The target is a putative nickel-responsive regulator from the Asgard group, possibly a single domain of that protein.

Target sequence: MNENFQRFSVSLPKRLLEEFDQVIKKLGMSRSDAIRKAMRDYIIRNTKLLTPMEGIVVGSITLILDHEQKHGILDELNELQHQHLEIINASLHIHLNETDCMLVLPVRGNAQKIKDLSITLQAMPEIKELKLTLVSAGEKLE

Starting minibinder sequence: MEDVLEGYKDDELLDVHEVIRGGKRYKVYLFRKNPNTLRVLVLIYNEGSKKLKRYISLTIYFKN

Backbone model:
């Protein structure tokens, strides 16, 4: 009884809520329980994005994006890649369905610059999912 | 298992994940062959199938 609980409200697309409700019904969860778990999962995934890494790293950024909502989104993403040539040299573009594609960006370079790019990408409304994987580029360079 | 994966058996696996969209399942691998070489492999299946439909690969060589 002595816990600090907060209430908030959100507005969201009807279809998203309907899909969410169908999933949680099958899992036997209340909306409150499901939202709390979803928020914790989001925190865990994105805490790694915000964790400091030093030096040169290597890895990938994987995006799931909606290319139907904003005309020219793929051109915008291409321009971002050109602005970051020091860390991105190529991309793999896979069409997933009529609205979505997957972009896999192999990266190597300064860890903070790669994280900054990932944060910029994560903030774009057309980006549905972002997965960042980074490891040290080899600390044993002599 | 998948014959294509045999070519990556000596690589360091950095990540693997799946994306399910449009009736297909995409299994995405990130490998490091050596400190200057990164490899991406995407295996594509029809959803629910164990039979590989096709694959896509990309190899990136970094110069130091």

Every structure and outcome described here reflects a computer's prediction of the interface, and none was measured in a laboratory.

The first candidate carried H17->E. In the binder's first strand, H17 lay against the target's T62 and K131. The predicted effect on affinity was strongly detrimental. The variant had no reliable bound arrangement, so its contacts could not be read. A glutamate beside a lysine can look attractive, but the flat, largely neutral histidine ring probably supplied a fit that a flexible acid could not. The starting sequence remained the working design.

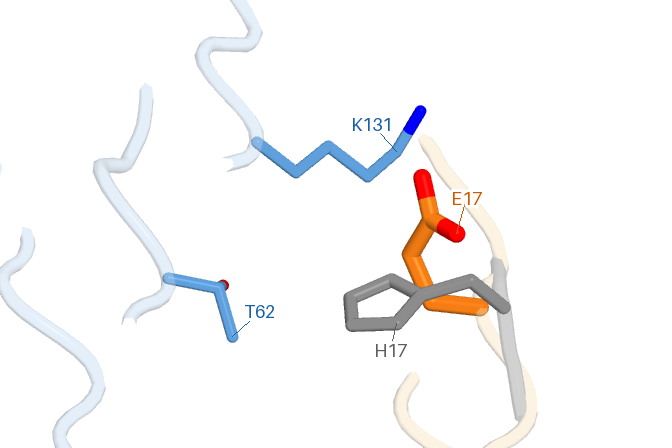
H17->E near target T62 and K131, overlaid on the earlier design's pose, with the old side chain in gray, the new one in orange and target residues in blue. These views use one predicted model apiece and draw its polar contacts as dashes; the text counts only contacts that most of the models share.

The next mutation was R21->K, further along the same strand. R21 rested on the target's L96 and formed salt bridges with its D100 and E129. The binder bearing this change was predicted to underperform the working design, and it was set aside. Its placement on the target was uncertain. Lysine keeps the positive charge, but arginine's longer reach and broad guanidinium group are probably better suited to engaging two acids at once.

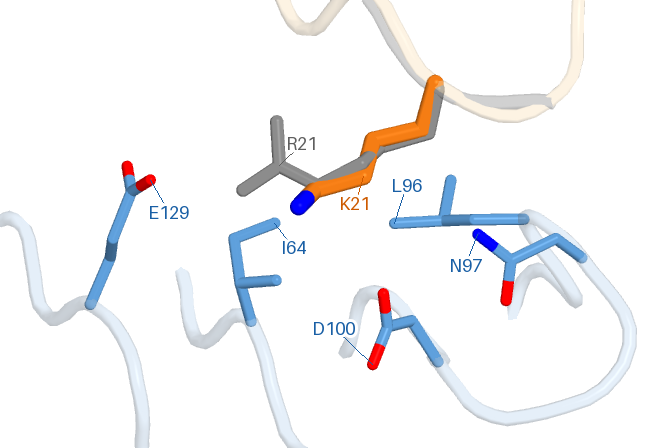
R21->K with target I64, L96, N97, D100 and E129.

The binder was then altered by L30->V in its second strand, where leucine touched the target's G59, S60 and T133. Its modelled grip loosened, and leucine was kept. No dependable pose emerged. Glycine and serine offer little side chain to meet, so the binder may have to supply the reach, and valine is a carbon shorter.

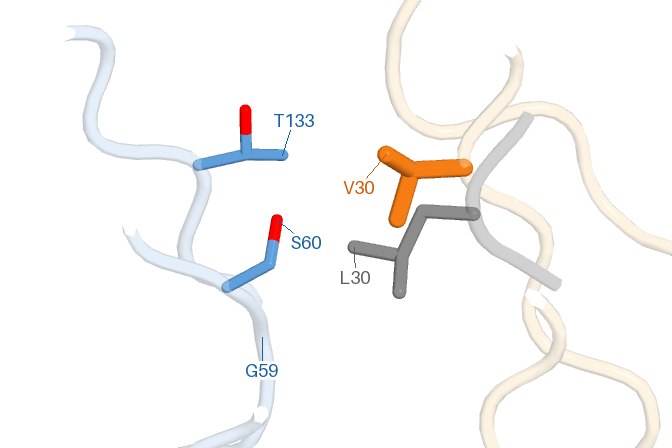
L30->V with target G59, S60 and T133.

F62->W changed a loop residue near the binder's C-terminus that leaned on the target's R108. The computed effect on affinity was beneficial, and this candidate became the working design. Tryptophan lay against the same arginine. Its larger, electron-rich ring plausibly made a better partner for the long, positively charged side chain, a reminder that a contact can improve without changing partners.

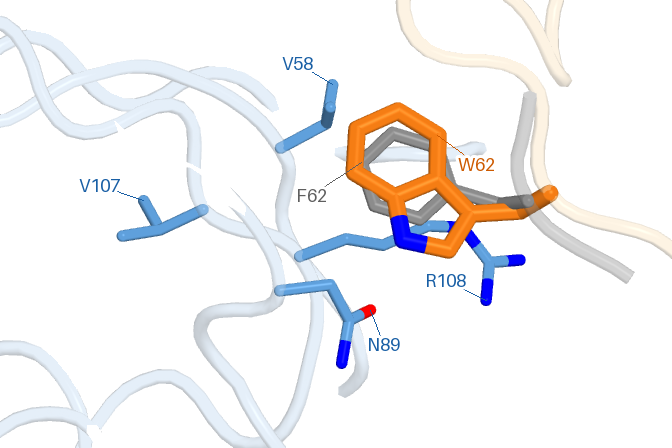
F62->W with target V58, N89, V107 and R108.

With W62 in place, the next candidate introduced L58->V in the binder's fourth strand, where leucine sat against the target's P106. It was predicted to perform far below the working design and was dropped. The variant could not be placed with confidence. Valine generally suits strands, but that preference apparently did not make up for its shorter reach toward the target.

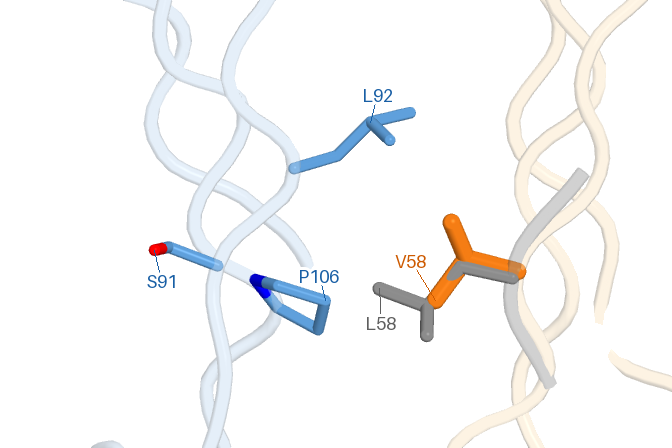
L58->V near target S91, L92 and P106, overlaid on the earlier design's pose.

H17->E was then tried on the binder containing W62, again replacing the ring that met the target's T62 and K131. The predicted hold on the target weakened sharply, so histidine stayed. Once more there was no trustworthy pose. The similar result in two backgrounds suggested a mismatch local to this position, which the tryptophan elsewhere could not offset.

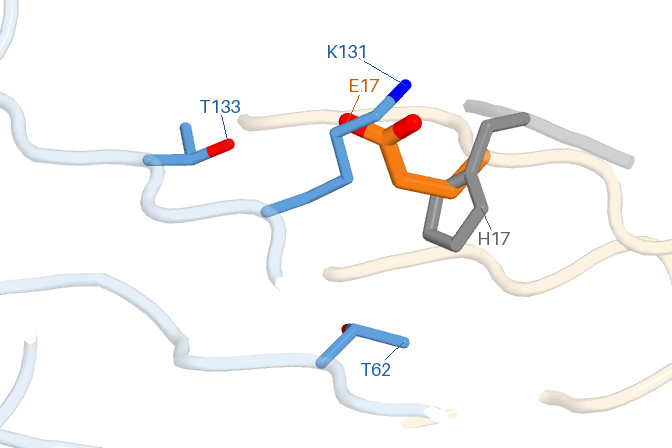
H17->E with target T62, K131 and T133.

I56->K put a charged residue in the binder's fourth strand, where isoleucine had contacted the target's hydrophobic L92 and I94. The expected effect on affinity was favorable, and K56 joined W62 in the working design. Lysine kept both contacts. Elsewhere, binder H17 gained a hydrogen bond to target T62, binder V40 reached target P106, and binder L58 reached target A90. Lysine's hydrocarbon stem can cover a greasy surface while its charged tip stays in water, and the scattered gains suggested that the whole binder had settled a little differently.

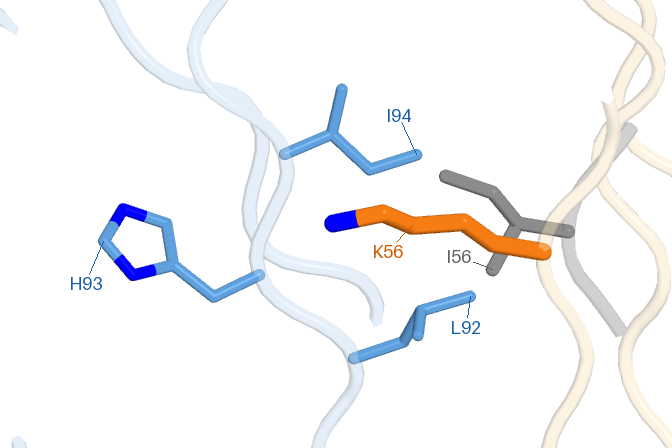
I56->K with target L92, H93 and I94.

L58->V returned in this new background, where the binder's leucine now touched the target's A90, S91, L92 and P106. The candidate was predicted to underperform the working design and was not kept. Valine retained L92 but lost its hold on A90, S91 and P106. This supported the earlier inference that the position needed leucine's length to span the patch.

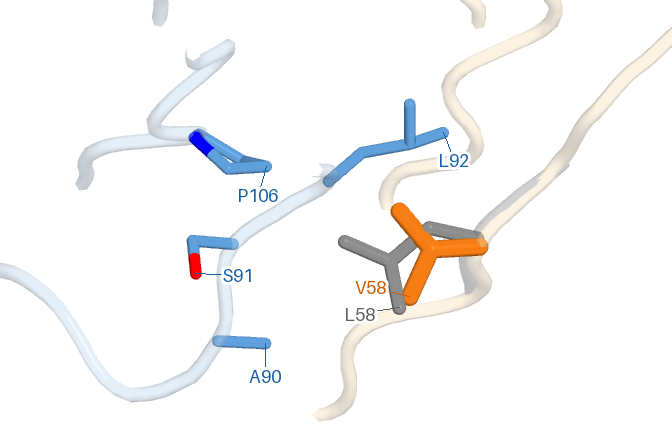
L58->V with target A90, S91, L92 and P106.

Next the binder was altered by D15->N in its first strand, where aspartate lay against the target's T133 and formed a hydrogen bond with it. The computed grip slackened, and aspartate was retained. Asparagine made the same contacts, so these did not explain the result. The missing negative charge may have mattered, since the target's K131 had formed a salt bridge with D15 in the starting design, although that bridge was not seen in the working design.

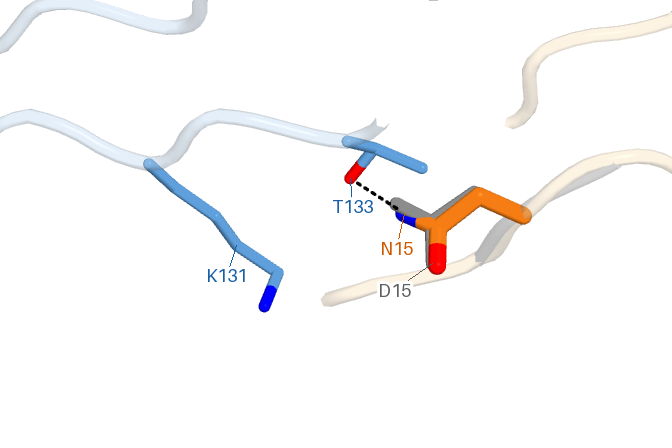
D15->N with target K131 and T133.

R32->N shortened a side chain in the binder's second strand that donated hydrogen bonds to the backbone of the target's S136 and A137. The predicted effect on affinity was severely detrimental, and the mutation was discarded. Asparagine only grazed target V58. The binder's L30, L38 and V40 lost contact with the target's G59, V58 and P106, respectively. In exchange, binder L30 met target T133, and the binder's N36 and P35 backbone formed hydrogen bonds to target R108. Arginine had probably tethered this edge of the interface, and without its reach the binder seemed to shift at the expense of its hydrophobic packing.

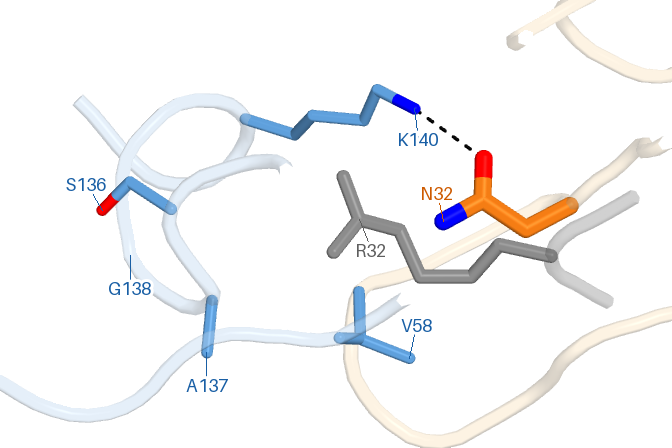
R32->N with target V58, S136, A137, G138 and K140.

V28->I added one carbon to a residue in the binder's second strand that rested on the target's M102. In the prediction, this candidate performed much like the working design, which stayed unchanged. Isoleucine also rested on M102. Both side chains are hydrophobic and branch close to the backbone, and the extra carbon apparently found room without finding anything useful to do.

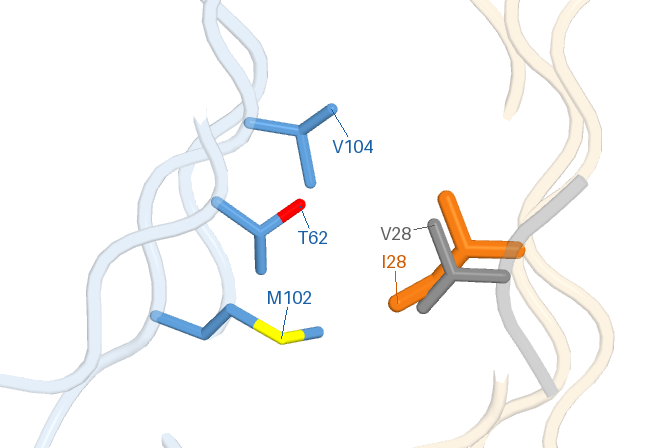
V28->I with target T62, M102 and V104.

The binder was then altered by I60->A in its fourth strand, where isoleucine contacted the target's A90 and P106. Its predicted grip tightened, and A60 was carried forward with K56 and W62. Alanine kept only P106, and binder V19 lost contact with target I64. However, the binder's V28, L38 and Y55 gained contacts with the target's V104, P106 and I94, respectively. Removing bulk may have let the binder's sheet sit closer, so that a local loss was repaid across the interface.

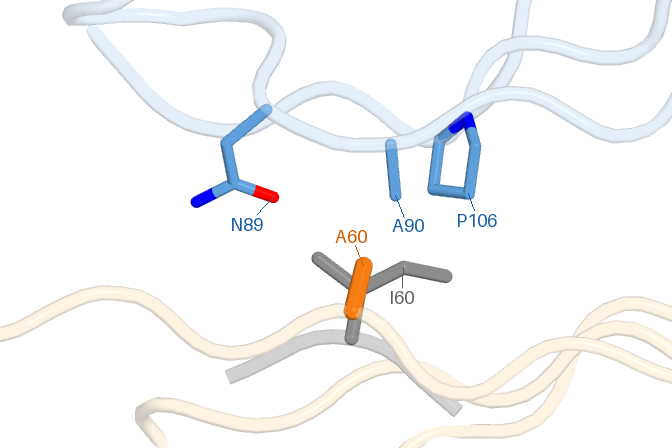
I60->A with target N89, A90 and P106.

L38->I moved the branch point of a side chain in the binder's third strand that lay against the target's V58 and P106. Essentially no effect on affinity was expected, and the working design kept leucine. Isoleucine held both contacts. Binder V19 regained target I64, and binder W62 formed a hydrogen bond to the backbone of target I87, while the binder's V28, V42 and Y55 parted from the target's V104, L92 and I94. These gains and losses appeared to cancel.

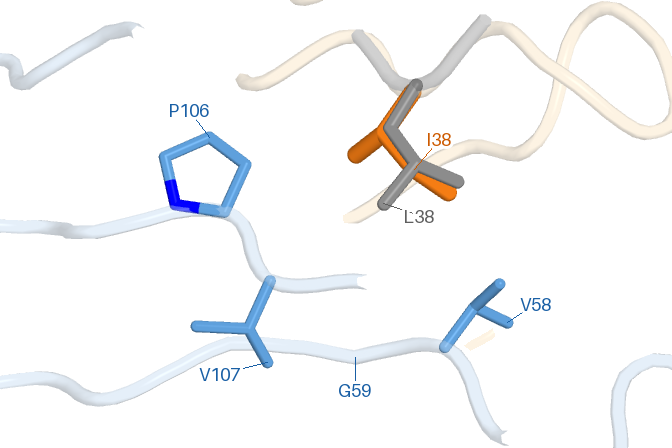
L38->I with target V58, G59, P106 and V107.

D15->N was revisited with A60 present, the binder's aspartate still touching and hydrogen bonding to the target's T133. This candidate fell far short of the working design in the prediction and was rejected. This time no convincing bound pose was found. Because the two side chains are nearly the same size, both trials pointed toward the carboxylate's charge or hydrogen bonding as the feature that mattered.

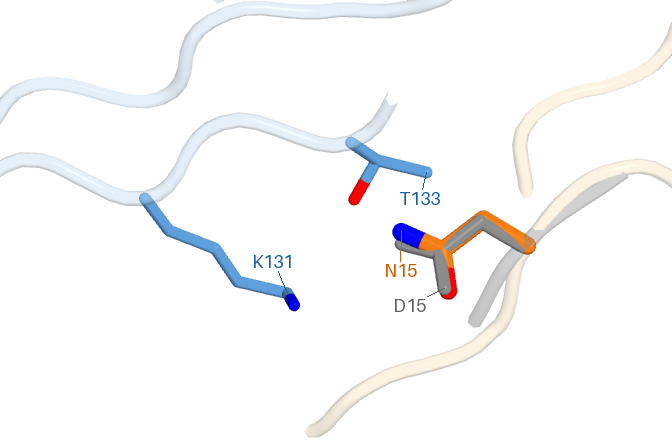
D15->N near target K131 and T133, overlaid on the earlier design's pose.

V28->I was also tried again, now that the binder's valine touched the target's V104 as well as M102. The modelled grip stayed about as it was, and valine remained. Isoleucine kept M102 but not V104, a loss that seemed to cost little. The position appeared to accept either branched side chain.

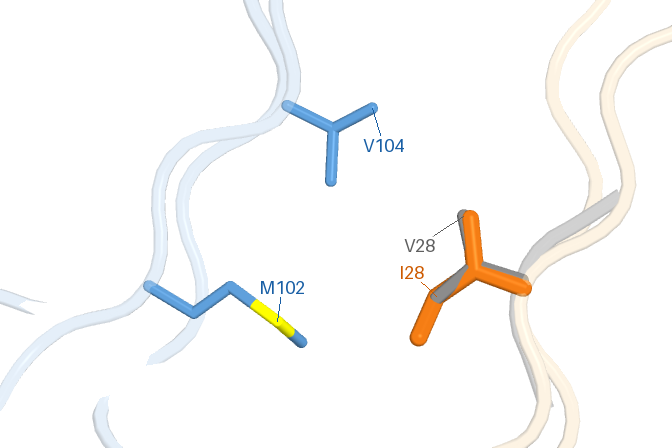
V28->I with target M102 and V104.

K56->I restored the binder's original residue at a point when the lysine lay across the target's L92 and I94 and also formed a hydrogen bond to the backbone of its H93. The computed effect on affinity was strongly detrimental, so lysine stayed. The variant had no dependable pose. Isoleucine could offer hydrophobic surface, but neither lysine's flexibility nor a side-chain hydrogen bond, which may explain why lysine was preferred in both comparisons.

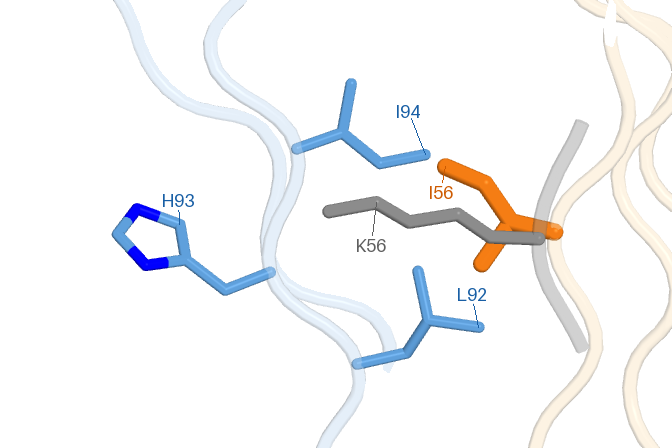
K56->I near target L92, H93 and I94, overlaid on the earlier design's pose.

W62->F likewise restored a starting residue, replacing a binder tryptophan that by now covered the target's P106, V107 and R108. The binder bearing it was predicted to underperform the working design by a wide margin, and tryptophan was retained. Where the variant would sit was unclear. The smaller ring probably could not cover this stretch as well, in agreement with the earlier comparison at this position.

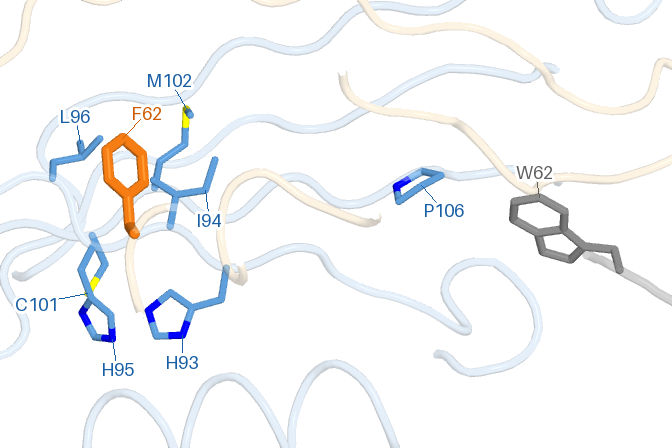
W62->F overlaid on the earlier design's pose, with target H93, I94, H95, L96, C101, M102 and P106.

The best design overall carried I56->K + I60->A + F62->W. It was predicted to bind far better than the starting sequence, with a confidently modelled interface.

Final sequence: MEDVLEGYKDDELLDVHEVIRGGKRYKVYLFRKNPNTLRVLVLIYNEGSKKLKRYKSLTAYWKN

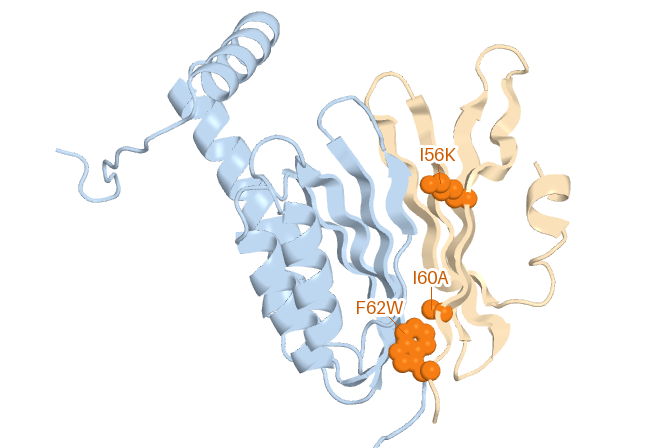
The whole final complex, with the target in pale blue, the binder in pale orange and the side chains that differ from the start as orange spheres.

Taken together, the predictions favored a binder that laid a hydrophobic sheet over the target's V58, L92, I94, M102, V104 and P106, with side chains sized to each spot. On the binder, positions 30 and 58 needed leucine's reach, position 60 did better with a small alanine, and position 62 preferred a large tryptophan against the target's P106 to R108. Binder positions 28 and 38 tolerated isoleucine without gaining from it. The binder's Y26, V40, V42 and Y55 also contributed packing, but were never varied.

Around that core, the predictions favored specific polar partners on the binder: aspartate at 15 for target T133, histidine at 17 for target T62 and K131, arginine at 21 for target D100 and E129, and lysine at 56 to cover target L92 and I94 while reaching the H93 backbone. Arginine at 32 was also preferred, although its backbone hydrogen bonds were not seen in the final model. The changes to avoid, by the same predictions, were shortening either leucine or either arginine, neutralizing D15, putting glutamate at 17, and returning to isoleucine at 56 or 60 or to phenylalanine at 62.